# An antibody Fv against a bacterial aminotransferase domain

An aspartate stands out on one helix of this target, a negative charge among valines, alanines and leucines. The target is a bacterial aminotransferase class I/classII domain-containing protein, and the binder is an antibody Fv with a heavy chain (HC) and a light chain (LC), each numbered sequentially. Every binding verdict here rests on a predicted structure, so both are computed rather than measured.

Target sequence: MGVRTWPSATNFLLIGLGDRDAHEVRSRMKARGVGVRAFPDLPVAGSAIRLTLGPAVVNDRVLAVLEEVLA

Starting design: VH: QVQLQQSGAELAKPGASVNLSCKASGYTFTDYFMHWVKQRPGQGLEWIGYISPYDGFTSYNQQFKDKATLTADKSSSTAYMQLSRLTYEDSSVYYCARFRGYIPISENDVDVWGTGTTVTVSS VL: DVLMTQIPLSLPVSLGDQASISCRSSQNLLFLGLFDILEWYLQKPGQSPKLLIYKASNRASGVPDRFSGSGSGTDFTLKISRVEAEDLGVYYCFQSRPTSPTFGSGTKLEIK

The predicted pose of the binder on its target:
Amino acid sequence: MGVRTWPSATNFLLIGLGDRDAHEVRSRMKARGVGVRAFPDLPVAGSAIRLTLGPAVVNDRVLAVLEEVLA
Amino acid sequence: QVQLQQSGAELAKPGASVNLSCKASGYTFTDYFMHWVKQRPGQGLEWIGYISPYDGFTSYNQQFKDKATLTADKSSSTAYMQLSRLTYEDSSVYYCARFRGYIPISENDVDVWGTGTTVTVSS
Amino acid sequence: DVLMTQIPLSLPVSLGDQASISCRSSQNLLFLGLFDILEWYLQKPGQSPKLLIYKASNRASGVPDRFSGSGSGTDFTLKISRVEAEDLGVYYCFQSRPTSPTFGSGTKLEIK
């Protein structure tokens, strides 16, 4: 799996993907009905996706889809 | 302050159905899944399923898929579980519970359990 | 389904003893490589279950520091450093994967 997270003062979560392609991860998540924003090469985080935080029911579903995509 | 109030004890005959309720207060009902858990007398806990009051999405333990039906009413902040085609094996205490999310959305993101509803299936 | 095996099923202790409860999962619970989706609950007689430990090792609010959780992946342990009378009841591990959450079989902690 090998993902990382960074703290945020806003209502989003930035998730580092290691050596996985952010655009590919976003595409696979979109195929499962979940939208996130992809950043292929951030200064510190590298390949990353950003999810906007919402109700716990939404956040937990997004993370479950991410686990599926990264398996 | 966060509370889950469950409906009272049910006595039913084999083959009947019952409806159990779980009224939430002290938090935004649509923000969290509502889980249901079975416990037979002197036995362990069995996860039944959950419902998202946000959009009505449900997920069930395969063993309960043909036994339990979960619904939620946003306007009354109440989750419901119908148990159908009751057998003696359905005699149990049934809990509703709001579990923590993976990502806390407030500092007070904690588990909350109802007090349980006893269902007794008897001739 | 994810099988959760607890050992022992019954654990008689004297007050002040250490207690140790094991939980094994049939699947790896390290979610996203970040945290284990493993919880510990205590159910005291006549009460609803209460959360003790979340994400394998984090004590829930109000839980005394004599309770500690450890382990990762498939093998987890709950320890009580000095058992008190209020610790009696049944302890459950719980894996909280969204698609198939499951409870362990339970461990009854009782005084001898």
């Amino acid at each position: 799996m090998g993902v990382r997270t960074w703290p945020s003062a806003t209502n989003f979560l930035l998730i580092g993907l290691g050596d996985r392609d952010a655009h590919e991860v976003r595409s696979r998540m979109k195929a499962r009905g979940v939208g996130v924003r992809a950043f292929p090469d951030l200064p510190v985080a590298g390949s990353a996706i950003r999810l906007t935080l919402g109700p716990a029911v939404v956040n937990d579903r997004v993370l479950a889809v991410l686990e599926e995509v990264l398996a | 302050q966060v509370q889950l109030q469950q409906s009272g004890a049910e006595l039913a005959k084999p083959g009947a159905s019952v409806n159990l309720s779980c009224k939430a207060s002290g938090y935004t009902f649509t923000d969290y899944f509502m889980h249901w858990v079975k416990q037979r007398p002197g036995q362990g806990l069995e996860w039944i399923g959950y419902i998202s009051p946000y959009d009505g999405f449900t997920s069930y333990n395969q063993q309960f898929k043909d036994k339990a039906t979960l619904t939620a009413d946003k306007s009354s902040s109440t989750a419901y579980m119908q148990l159908s085609r009751l057998t003696y094996e359905d005699s149990s205490v049934y809990y509703c519970a709001r579990f923590r999310g993976y990502i806390p959305i407030s500092e007070n993101d904690v588990d909350v359990w109802g007090t349980g509803t006893t269902v007794t299936v008897s001739s | 389904d994810v099988l959760m095996t607890q050992i022992p099923l019954s654990l008689p202790v004297s007050l002040g003893d250490q207690a140790s409860i094991s939980c094994r999962s049939s699947q790896n619970l390290l979610f996203l490589g970040l945290f284990d989706i493993l919880e510990w609950y205590l159910q005291k007689p006549g009460q609803s279950p209460k959360l003790l430990i979340y994400k394998a090792s984090n004590r829930a609010s109000g839980v005394p520091d004599r309770f500690s959780g450890s382990g990762s992946g498939t093998d987890f342990t709950l320890k009580i450093s000095r058992v008190e009378a209020e610790d009696l009841g049944v302890y459950y591990c719980f894996q909280s994967r969204p698609t198939s959450p499951t409870f362990g079989s339970g461990t009854k902690l009782e005084i001898k």

At the outset, the HC loops cover target P55 through V58 and reach that aspartate, D60, along with L53 and L63. The LC lies farther along the helix, around target E67. Each design makes one swap in the baseline, the best design so far.

## HC loops along the target helix

HC S52 only grazes target V57. Would HC S52→L hurt the binder's grip on the target?

Prediction: Yes, it would weaken binding greatly. No reliable pose emerges, so the new contacts are unknown. Leucine may be too bulky for a place that holds a small serine. The starting design remains the baseline.

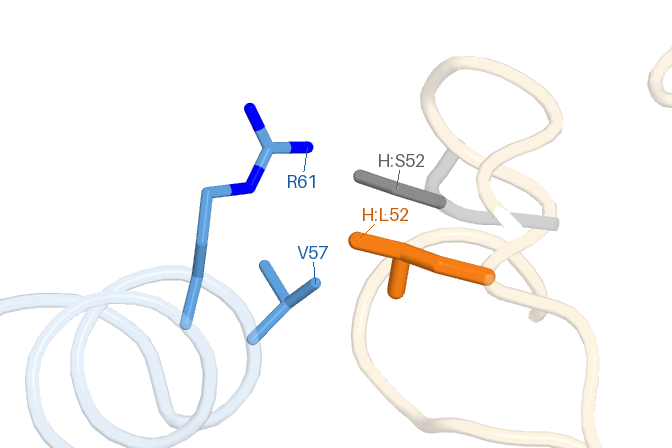
HC S52→L near target V57 and R61, with the old side chain gray, the new one orange and target residues blue. These views use one predicted model apiece and draw its polar contacts as dashes; some don't hold up in repeat predictions, and the text doesn't count them.

HC Y54 rests against target P55, V57 and V58. Is HC Y54→W deleterious to binding?

Prediction: No, it is about neutral. Tryptophan keeps V57 and V58 but gives up P55. The larger ring seems to offer this nonpolar patch nothing extra, and tyrosine stays.

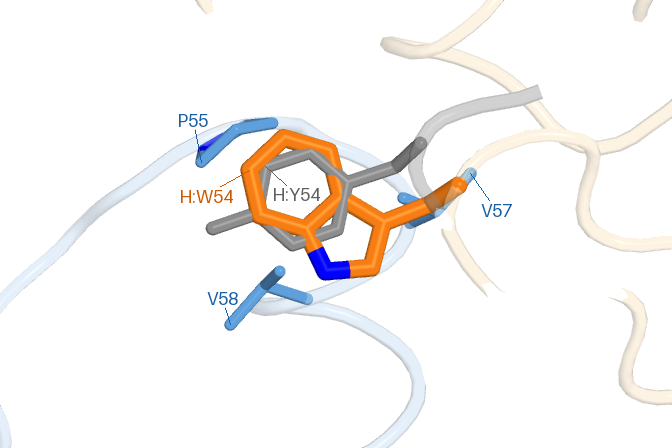
HC Y54→W beside target P55, V57 and V58.

HC I103 packs against target L53 and L63. Does HC I103→T bring about stronger binding than the baseline's?

Prediction: No, binding weakens, and the model cannot place the binder with confidence. Threonine is branched like isoleucine but smaller and more polar, probably a poorer partner for leucines. The swap is dropped.

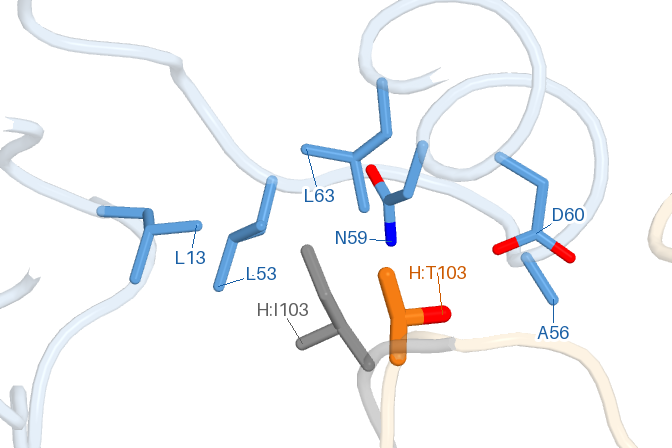
HC I103→T among target L13, L53, A56, N59, D60 and L63.

HC Y102 lies against target D60 and L63, and its backbone hydrogen-bonds to D60. Would HC Y102→M loosen the binder's hold?

Prediction: No, it would improve it. Methionine keeps these contacts, although LC L32 loses touch with target L63. The contacts alone do not explain the gain; a slim, flexible side chain may fit here more easily than a rigid ring. HC M102 joins the baseline.

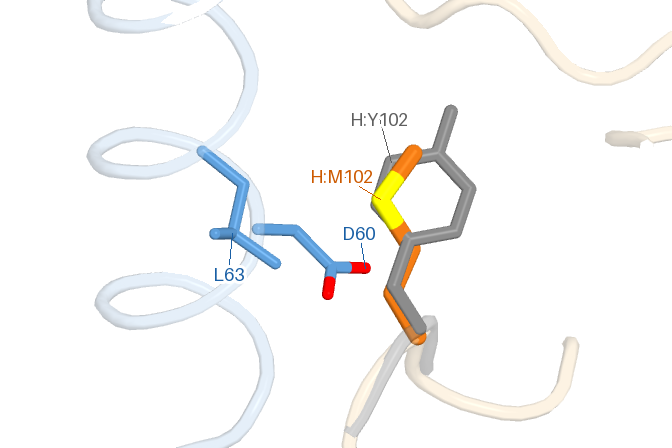
HC Y102→M against target D60 and L63.

## Around the target's acidic residues

LC R97 forms a salt bridge with target E67. Is LC R97→Y harmful to binding?

Prediction: Yes, severely so. No dependable pose is found. Tyrosine has no positive charge to offer the glutamate, so losing the bridge is a likely cause, though the ring may also fit badly. Arginine stays.

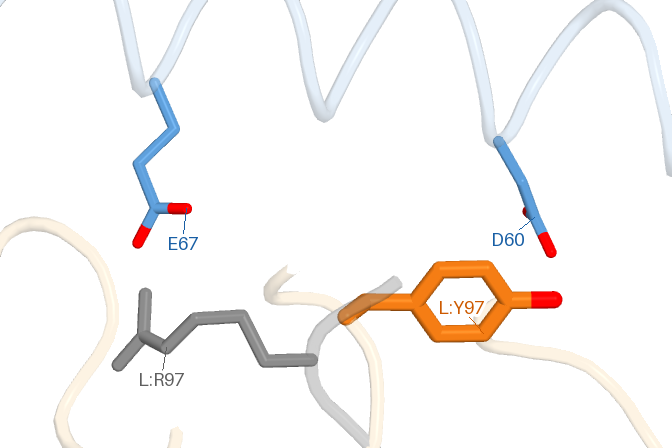
LC R97→Y laid onto the earlier design's pose, with target D60 and E67.

HC M102 touches target D60 and L63, with a backbone hydrogen bond to D60. Does HC M102→R give stronger binding than the baseline's?

Prediction: No, binding weakens. Arginine keeps the same contacts but forms no salt bridge with D60. It may be bringing a charge up against L63 without a partner to compensate. Methionine is retained.

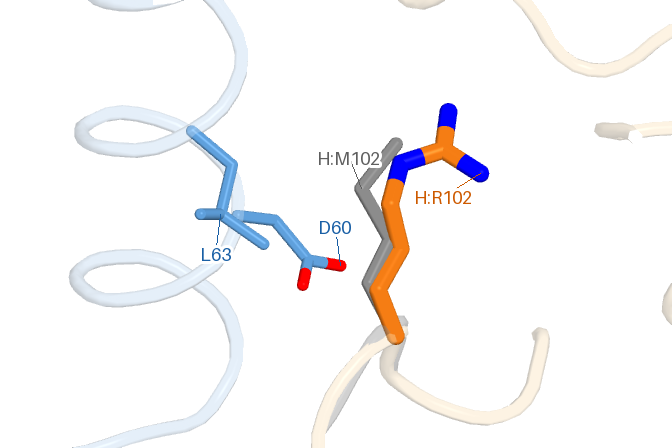
HC M102→R next to target D60 and L63.

## CDR-H1 and the start of the helix

HC F33 sits against target V57. Would HC F33→L hurt the binder's grip?

Prediction: Yes, it would weaken binding. Leucine still meets V57, so no lost contact accounts for this. Perhaps the shorter side chain fills the space less well while adding no new interaction. The baseline is unchanged.

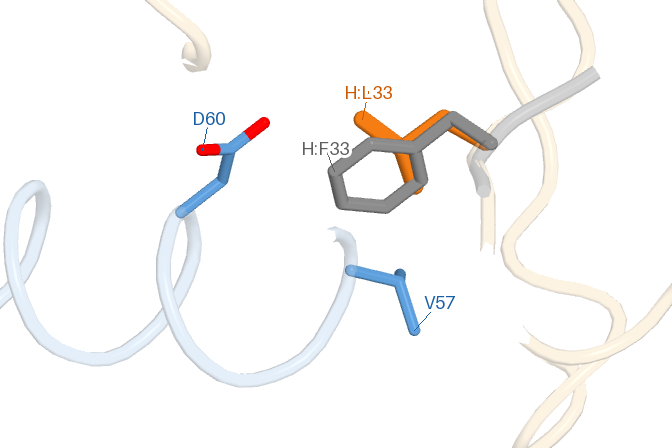
HC F33→L near target V57 and D60.

HC D31 leans on target P55, and its backbone hydrogen-bonds to the backbone of A56 and V57. Is HC D31→L deleterious to binding?

Prediction: Yes, strongly deleterious. Leucine preserves all of this, and HC F33 even gains contact with target D60, so the contacts leave the loss unexplained. Aspartate may suit a partly exposed spot or help shape the loop, and it stays.

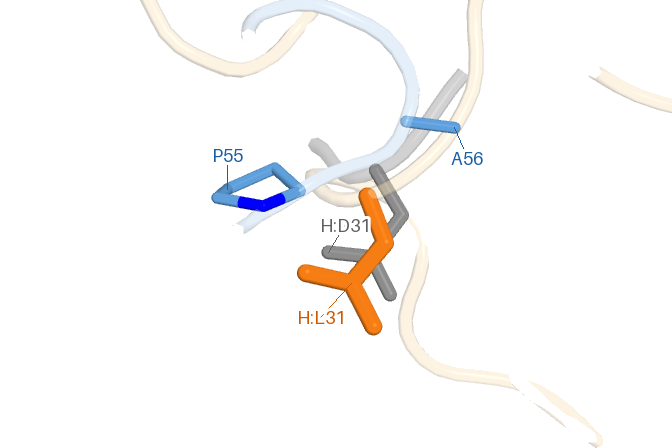
HC D31→L beside target P55 and A56.

## CDR-H3 and CDR-H2 on either side of the helix

HC G101 makes only glancing contact with target A56 and D60. Does HC G101→Y bring about stronger binding?

Prediction: No, binding weakens sharply, and the pose becomes uncertain. Glycine lets a loop pass close to a surface and bend in ways other residues resist. Tyrosine probably takes away that room or that freedom, and it is not kept.

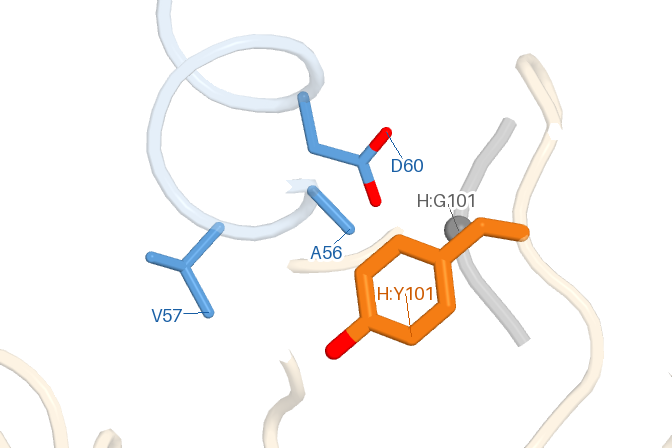
HC G101→Y near target A56, V57 and D60.

HC I103 nestles against target L53 and L63. Would HC I103→F hurt the binder's hold on the target?

Prediction: Yes, it would weaken binding greatly. Phenylalanine touches target L13 and L63 but leaves L53, while HC I105 comes away from target P55 and A56. The ring appears to displace the loop, suggesting that shape matters here as well as hydrophobicity. Isoleucine stays.

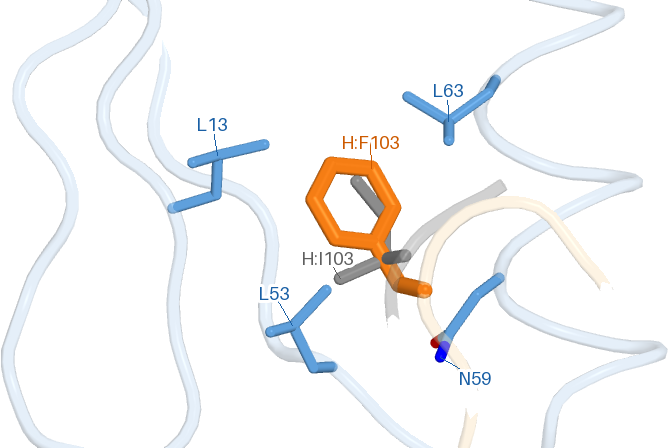
HC I103→F among target L13, L53, N59 and L63.

In the baseline, HC D55 makes a salt bridge with target R61. Is HC D55→Y detrimental to binding?

Prediction: No, it is roughly neutral. Tyrosine trades the bridge for packing against target V57, V58 and R61, and HC I105 loses target A56. The gains and losses may simply cancel. The baseline keeps aspartate.

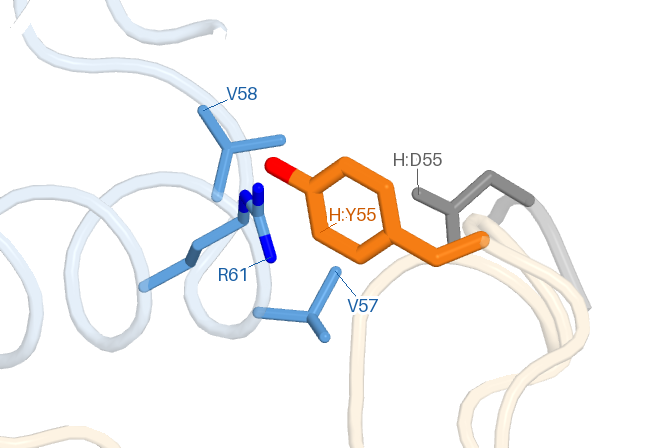
HC D55→Y with target V57, V58 and R61.

HC I103 still has target L53 and L63 as its partners. Does HC I103→R produce stronger binding than the baseline's?

Prediction: No, binding is far weaker, with no trustworthy pose to inspect. A long, charged side chain is probably costly to bury among leucines. With threonine and phenylalanine also falling short, the position seems to favor a medium-sized aliphatic residue, and isoleucine remains.

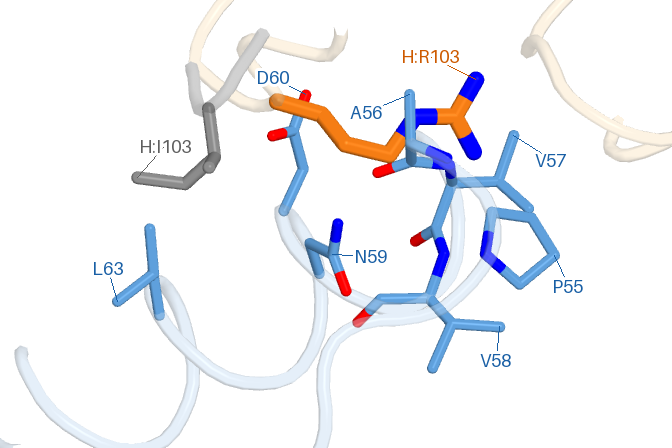
HC I103→R laid onto the earlier design's pose, with target P55 through D60 and L63.

HC Y54 covers target P55, V57 and V58. Would HC Y54→L hurt the binder's grip?

Prediction: No, binding should hold about steady. Leucine touches only V57. Since tryptophan is tolerated too, some nonpolar cover at V57 may be all this position needs. With no clear gain, tyrosine stays.

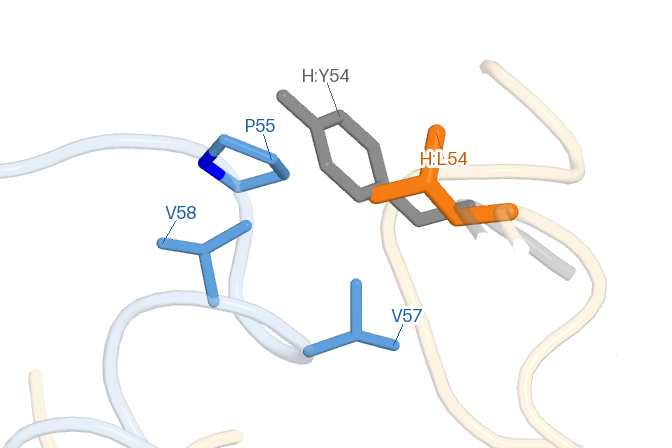
HC Y54→L beside target P55, V57 and V58.

## The HC surface around target V57 and D60

HC F33 has target V57 as its partner. Is HC F33→R deleterious to binding?

Prediction: No; it is advantageous. Arginine keeps V57 and adds a salt bridge to target D60, which LC P98 now also touches. Its hydrocarbon stem can plausibly stand in for the ring while its charged tip reaches the aspartate, something leucine cannot do. HC R33 joins HC M102 in the baseline.

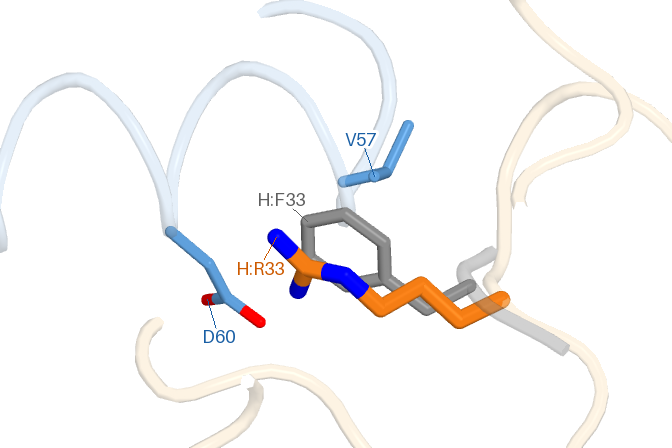
HC F33→R with target V57 and D60.

HC M102 packs against target D60 and L63 and hydrogen-bonds to D60 through its backbone. With HC R33 present, does the reversal HC M102→Y bring about stronger binding?

Prediction: No, binding weakens greatly. Tyrosine keeps those contacts and LC L32 regains target L63, but the HC R33 salt bridge and the LC P98 contact with D60 both disappear. The ring may crowd the approach to D60, in which case the arginine depends on its slimmer neighbor. Methionine stays.

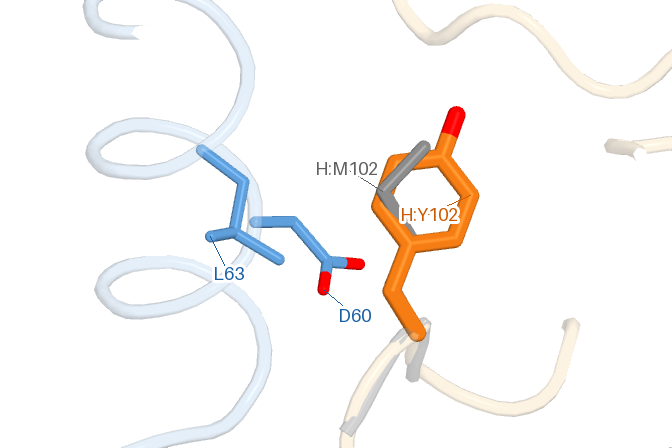
HC M102→Y against target D60 and L63.

HC F57, in CDR-H2, has no consistent contact with the target. Would HC F57→Y hurt the binder's grip?

Prediction: Yes, it would weaken binding. Tyrosine makes no lasting target contact either, yet HC R33 loses its bridge to target D60. The added hydroxyl may disturb the arginine's surroundings, though the contacts do not show how. Phenylalanine is retained.

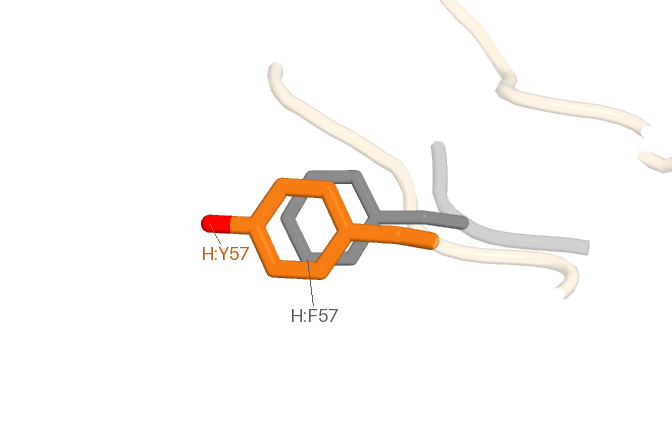
HC F57→Y, with no target residue close enough to be drawn.

## What this target wants from a binder

The best design carries HC Y102→M and HC F33→R. It is predicted to bind far better than the starting design, with moderate confidence in the modelled interface.

Final design: VH: QVQLQQSGAELAKPGASVNLSCKASGYTFTDYRMHWVKQRPGQGLEWIGYISPYDGFTSYNQQFKDKATLTADKSSSTAYMQLSRLTYEDSSVYYCARFRGMIPISENDVDVWGTGTTVTVSS VL: DVLMTQIPLSLPVSLGDQASISCRSSQNLLFLGLFDILEWYLQKPGQSPKLLIYKASNRASGVPDRFSGSGSGTDFTLKISRVEAEDLGVYYCFQSRPTSPTFGSGTKLEIK

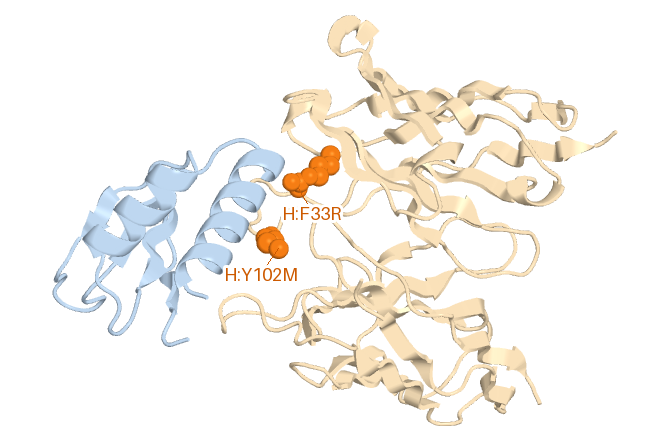
The whole final complex, with the target pale blue, the binder pale orange and the side chains that differ from the start as orange spheres.

The predictions favor well-placed positive charges for the helix's acidic residues: HC R33 for target D60 and LC R97 for target E67. Nearness alone seems insufficient, since arginine at HC 102 touches D60 without bridging to it. That position does best with flexible, nonpolar methionine, its backbone hydrogen-bonded to D60.

For target L13, L53 and L63, the predictions favor isoleucine at HC 103 over the polar, aromatic and charged alternatives tried. At the start of the helix they favor HC D31, whose backbone bonds to target A56 and V57. LC F31 and L32 add nonpolar packing around target L63, L66 and E67, though neither is tested by a swap.

HC 54 accepts tyrosine, tryptophan or leucine, and HC 55 accepts aspartate or tyrosine, with little predicted difference. The models argue against bulk at HC S52 and G101, leucine at HC 31 or 33, and tyrosine at LC 97. They also disfavor tyrosine at HC 57 or 102, where it comes with the loss of the salt bridge between HC R33 and target D60.